# Fitting a nanobody to a GntR family regulator

How does a protein grip a surface where charged side chains, greasy ones and bare backbone lie side by side? Covering the greasy parts also shuts water away from polar groups, which then need new partners. That was the problem at this helix-and-loop site on a GntR family transcriptional regulator from Actinomycetes.

The target sequence was: MLRIERLRLASGEPMAIETTHLSARRFPGLRGVLASCPSLYTALAEVYGVRLSSADETIETSLSTPREAALLATDVGLPMLLMSRHSRDAEGAPVEWVRSVYRGSRYKFVATLRRPAVWGA

The starting nanobody was: QVQLVESGGGLVQAGGSLRLSCAASGFTISNYLGHWYRQAPGKEREWVAAINPDGTKTHYADSVKGRFTISRDNAKNTVYLQMNSLKPEDTAVYYCNVGRPGSSSPADDYWGQGTQVTVSA

Predicted structure:
């Protein structure tokens, strides 16, 4: 299992801690690829021929840990949005698991729900 | 019988050039992604370069960018690596890999046995 942690910035300030898990067996040498091609999805598509097709996403709340507070330049014990995403390719095979921790007071998740024409229930 | 065979390795002085070839037999690689990897003694295998099936997109590790060129000739069922301005740190066994885009199956992924490149000071 390959684990990649990134600090995401907005206007030069820390926004989120993003941790991505991928198969090292399916993506040999991905760390070296990402050093020269920082876009993960571009690297997956162009070097490995893999495109995401679907994902399951979970959103929770948490309190900032000392490590998270230091990395995000904020205080310990503040509300955070914890986002978890499991993404799959067109064959349904797992591609990535992503866990992101956002400062809760500055971000929100928005979803638009529609009645599916062909989805059924 | 299906195989990839690398050739063109050898001993060369620093600043010299070599051209590696990776010829496929028993299957057609024109719809496969092409890759070169290398492994120096006592080190992990590292990614070097990638090329898409029609040859229009290439990617390189930072350590070889500007010096190495990956190419392919689909009519000859072959992937190439032109290595210029060679350095002693380029000394490694070079492996060819091809993989089918969008497939998660190990049966759609092939490796050669490797060819030795040695760069003397």
């Amino acid at each position: 299992m390959l684990r990649i942690e990134r600090l995401r910035l907005a206007s030069g300030e820390p926004m989120a801690i993003e941790t991505t898990h991928l198969s090292a067996r399916r993506f040999p040498g991905l760390r070296g690829v990402l050093a020269s091609c920082p876009s993960l999805y571009t690297a997956l598509a162009e070097v490995y021929g893999v495109r995401l097709s679907s994902a399951d996403e979970t959103i929770e709340t948490s309190l900032s840990t000392p490590r998270e507070a230091a990395l995000l330049a904020t205080d310990v014990g503040l509300p955070m949005l914890l986002m978890s995403r499991h993404s799959r390719d067109a064959e349904g095979a797992p591609v990535e698991w992503v866990r992101s921790v956002y400062r809760g007071s500055r971000y929100k998740f928005v979803a638009t729900l529609r009645r599916p024409a062909v989805w059924g229930a | 019988q299906v195989q990839l065979v690398e050739s063109g390795g050898g001993l060369v002085q620093a600043g010299g050039s070599l051209r590696l070839s990776c010829a496929a037999s028993g299957f057609t690689i024109s719809n496969y992604l092409g890759h070169w990897y290398r492994q120096a003694p006592g080190k992990e295998r590292e990614w070097v370069a990638a090329i898409n099936p029609d040859g229009t997109k290439t990617h390189y590790a930072d350590s070889v960018k500007g010096r190495f060129t990956i190419s392919r000739d689909n009519a000859k069922n072959t992937v190439y690596l032109q290595m210029n301005s060679l350095k002693p740190e380029d000394t490694a066994v070079y492996y060819c890999n091809v993989g089918r885009p969008g497939s998660s199956s190990p049966a759609d992924d092939y490796w050669g046995q490797g060819t030795q490149v040695t760069v003397s000071a």

Every structure and binding effect described here was a computational prediction, not a measurement. Numbering runs sequentially along each chain, without an antibody scheme. Each design was made from, and compared with, the best so far, called the parent.

## H59N

We began in the binder's CDR2, where His59 hydrogen-bonded to target Glu46 and rested against Glu46 and Val47. Asparagine was predicted to be severely damaging. No reliable binding geometry emerged, perhaps because the shorter amide could not supply both the ring's reach and its packing surface.

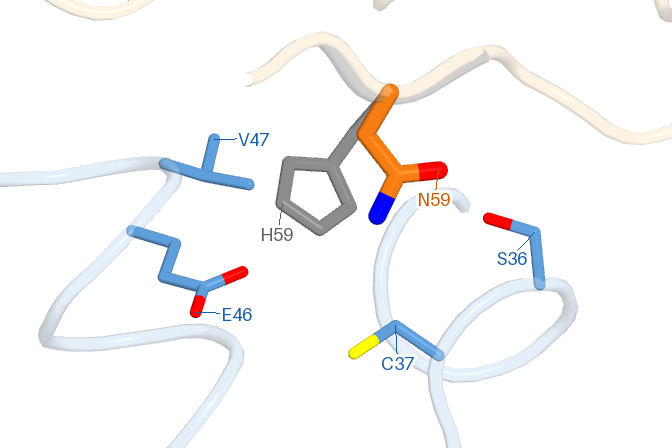
H59N overlaid on the parent's pose near target Glu46 and Val47, with the old side chain gray, the new one orange and the target blue. In every panel, a dashed line is a polar contact in that particular model; the description keeps to bonds found in a majority of the models.

## L33F

In CDR1, Leu33 leaned on target Tyr48. With phenylalanine, predicted affinity was higher, and this design became the parent. The ring spanned target Glu46, Val47, Tyr48 and Gly49, suggesting that a broad, flat side chain covered this stretch better. Elsewhere, binder Ser104 traded a hydrogen bond to target Glu91 for contact with Arg26.

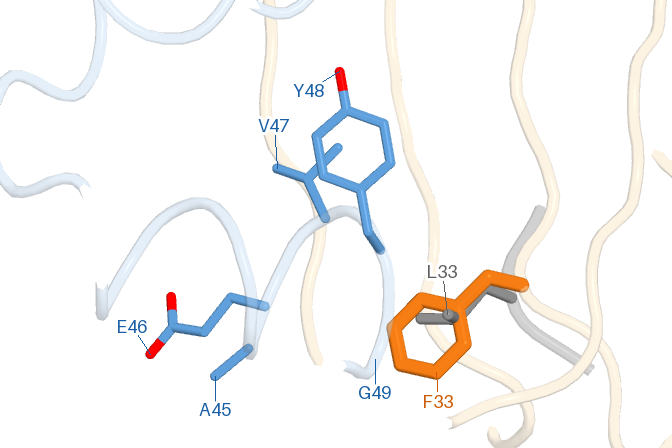
L33F beside target Ala45 through Gly49.

## S103K

Ser103, in CDR3, hydrogen-bonded through its backbone to target Arg26. Lysine left the score essentially level, so the parent stayed. The bond survived, as might be expected when the main chain does the work.

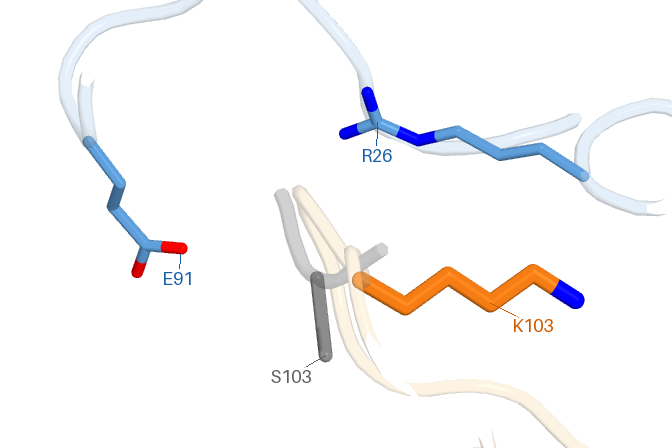
S103K with target Arg26 and Glu91.

## S104A

Next door, Ser104 lay against target Arg26. Alanine was predicted to be tolerated, without advantage, and was not kept. It made the same contact, so the hydroxyl apparently contributed little.

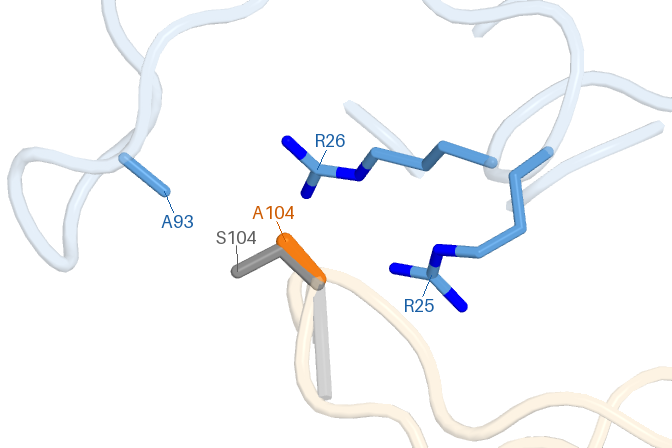
S104A with target Arg25, Arg26 and Ala93.

## F33L + R100Y + S104Q + D109E

Binder Phe33 covered target Glu46 through Gly49, and Ser104 touched Arg26, while Arg100 and Asp109 only grazed Tyr48 and Arg25, respectively. Replacing all four brought a large predicted loss. No convincing complex formed. Leucine had supported one in the starting design, so losing the ring was probably not the whole explanation.

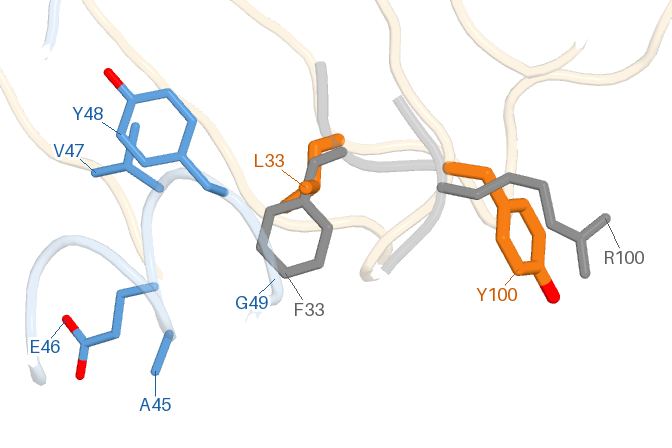
F33L and R100Y with target Ala45 through Gly49.

## F33H + H59Y + P101S + S104N

This design changed Phe33 and Ser104 again, along with His59, the partner of target Glu46, and Pro101, which brushed target Tyr48 and Gly49. It was far inferior by the score, with no dependable pose. Disturbing both rings beside Glu46 may have been costly, but the replacements could not be separated.

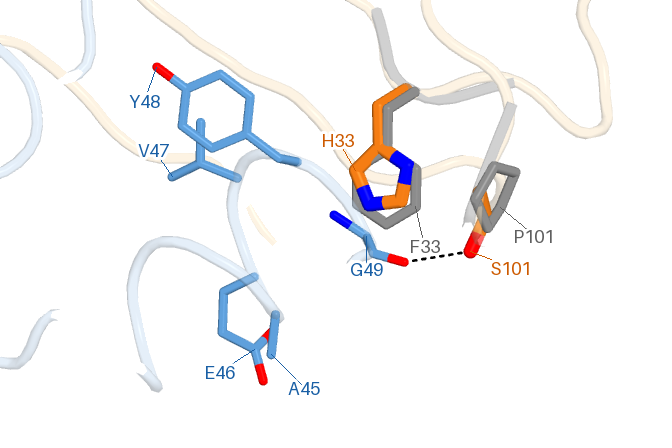
F33H and P101S with target Ala45 through Gly49.

## F33H + R100V + G102D + D109V

Here Phe33 and the lightly engaged Arg100 and Asp109 changed together with Gly102, whose backbone hydrogen-bonded to that of target Gly49. Predicted affinity was much lower, and the binder found no settled position. Glycine permits backbone shapes that aspartate disfavors, which was one possible cause; the more polar ring at 33 was another.

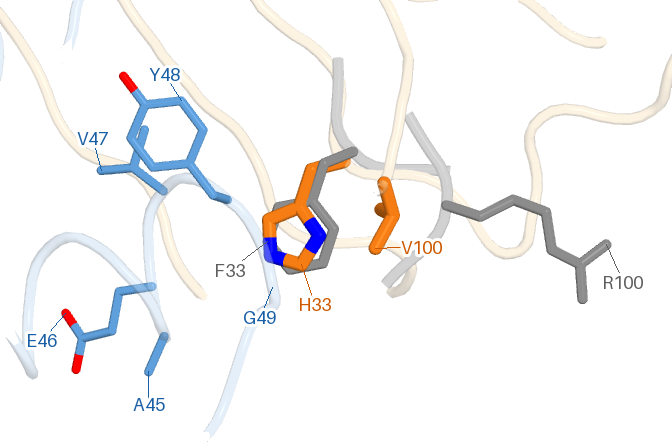
F33H and R100V with target Ala45 through Gly49.

## G99R

Gly99, in CDR3, had no lasting contact with the target. Arginine was predicted to be advantageous and was carried forward. It hydrogen-bonded to the backbone of target Arg26 and lay against Tyr48, while binder His35 gained packing on Val47 and Tyr48. A long hydrogen-bond donor evidently reached across a previously unused gap.

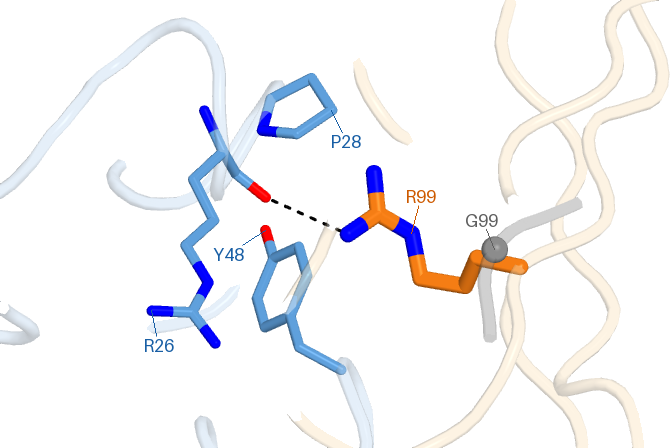
G99R with target Arg26, Pro28 and Tyr48.

## S103A

In this parent, Ser103 only skimmed target Arg26. Alanine made no real difference to the score and was set aside. Its backbone bonded to Arg26, and binder Gly102 gained a backbone bond with target Tyr48, but Arg99 lost its packing there. The changes may have cancelled.

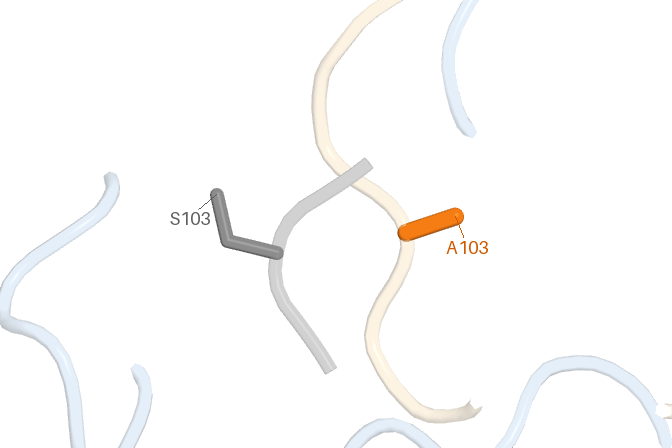
S103A, with the old binder overlaid on the new pose.

## P101A

Pro101 made glancing contact with target Gly49. Alanine was predicted to be neutral, and the parent stood. The faint contact remained, while binder Gly102 and Ser104 gave up contacts with target Arg26 and Ser104 bonded to Glu91. The loop seemed to have comparably good alternative arrangements.

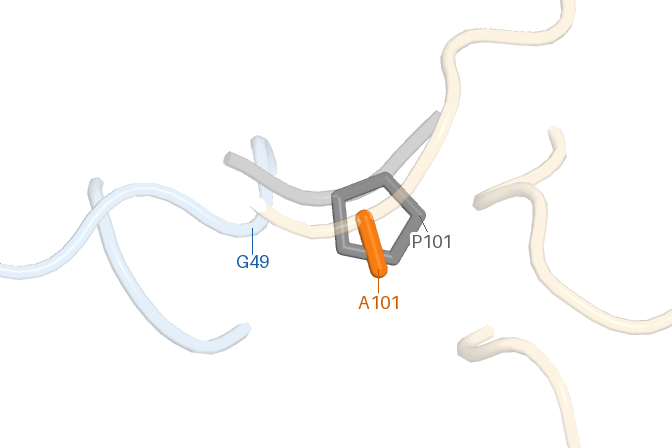
P101A beside target Gly49.

## K57Y + H59N + R99D + S103Q

Binder Lys57 formed a salt bridge with target Glu46, which His59 also held. Arg99 bonded to the Arg26 backbone, and Ser103 lay at that residue's edge. The combination produced a steep predicted loss, with no credible pose. H59N had done likewise alone in an earlier parent, so it might have sufficed here.

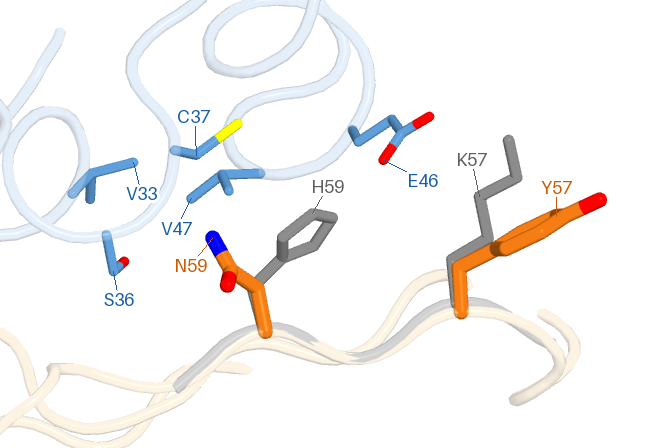
H59N and K57Y overlaid on the parent's pose near target Ser36, Glu46 and Val47.

## F33Y + S103A + S104N + A107G

Phe33 now touched target Glu46, Val47 and Gly49. Ser103 grazed Arg26, Ser104 rested on it, and Ala107 had no regular partner. This design was superior by the score and became the parent.

Tyr33 covered target Glu46 through Gly49 and hydrogen-bonded to the Ala45 backbone, presumably through its added hydroxyl. Asn104 and the backbone of Ala103 both bonded to target Arg26, while Gly107 still had no steady contact. The new bonds plausibly helped, but no single replacement could take the credit, and S103A alone had been neutral.

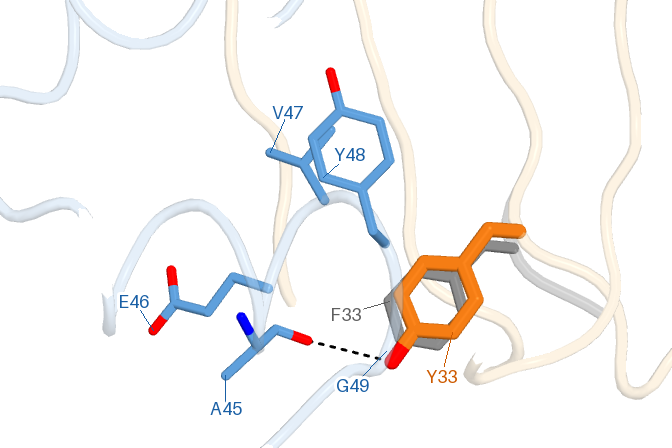
F33Y beside target Ala45 through Gly49.

## Y33D

Tyr33 thus combined packing with a bond to target Ala45. With aspartate, predicted affinity was drastically lower. No trustworthy pose remained, probably because the replacement removed the ring and put a negative charge near target Glu46.

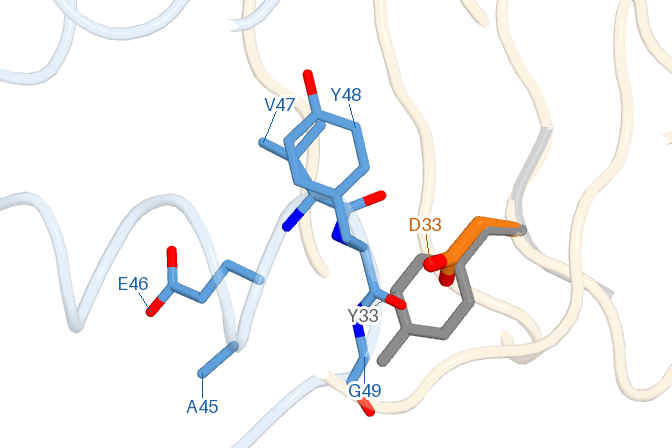
Y33D overlaid on the parent's pose beside target Ala45 through Gly49.

## R99Q

Arg99 bonded to the backbone of target Arg26 and now lay against Pro28. Glutamine was inferior by the score and was dropped. It kept the bond but lost the packing, and binder Tyr33 lost its bond to Ala45. A new salt bridge between binder Asp109 and target Arg25 did not compensate. Arginine's length or charge therefore seemed to matter beyond its hydrogen bond.

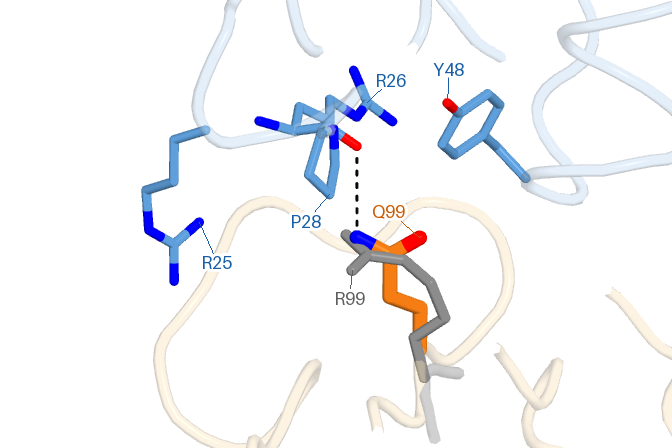
R99Q with target Arg25, Arg26, Pro28 and Tyr48.

## H35M + K57R + R99D + N104Y

Binder His35 bonded to the backbone of target Val47 and packed against Val47 and Tyr48. Lys57 paired with Glu46, while Arg99 and Asn104 held Arg26. Replacing them was predicted to be heavily damaging, leaving no well-defined complex. Methionine and aspartate could not donate the side-chain bonds of their predecessors, though individual blame remained uncertain.

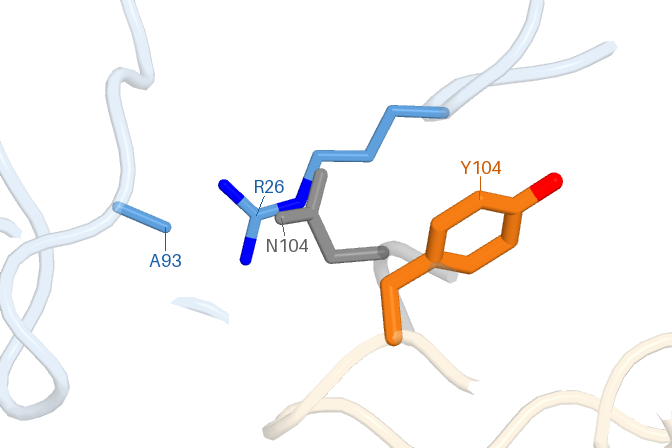
N104Y overlaid on the parent's pose near target Arg26 and Ala93.

## Y33T + N52Y + K57H + A103Q

Tyr33 lay along target Ala45 through Gly49, Asn52 brushed Glu46, Lys57 paired with it, and Ala103 bonded to Arg26 through its backbone. The predicted loss was large, and no persuasive pose emerged. Removing the ring and weakening the positive charge beside Glu46 were plausible causes, neither isolated here.

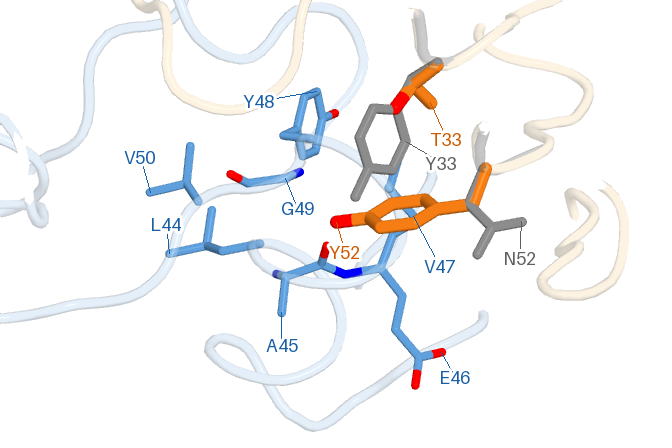
Y33T and N52Y overlaid on the parent's pose near target Leu44 through Val50.

## What the predictions favor

The best design carried L33Y + G99R + S103A + S104N + A107G relative to the start. It was far superior by the score, although its modelled interface was only moderately certain.

Its sequence was: QVQLVESGGGLVQAGGSLRLSCAASGFTISNYYGHWYRQAPGKEREWVAAINPDGTKTHYADSVKGRFTISRDNAKNTVYLQMNSLKPEDTAVYYCNVRRPGANSPGDDYWGQGTQVTVSA

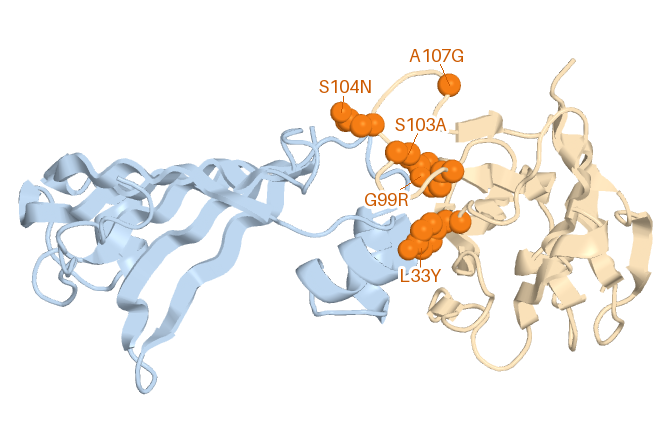
The final complex, with the target pale blue, the binder pale orange and the changed side chains as orange spheres.

Along target Ala45 through Gly49, the predictions favored a broad aromatic ring at binder position 33, with tyrosine in the best design. Beside it, His35 and Gly102 bonded to exposed target backbone, while His59 and a positive Lys57 held Glu46. Around target Arg26 and Pro28, they favored a long donor, arginine, at 99, with Asn104 supplying another bond. The framework's Tyr37 and Trp111 on target Pro28, Trp47 on Gly29, Gly32 and Val33, and Tyr60 and Asp62 on Ser36 completed the interface but were never varied.

Binder positions 101, 103 and 104 tolerated the single replacements tried. The predictions argued against aspartate at 33, asparagine at 59 and glutamine at 99, and against changing several of the main contacts at once.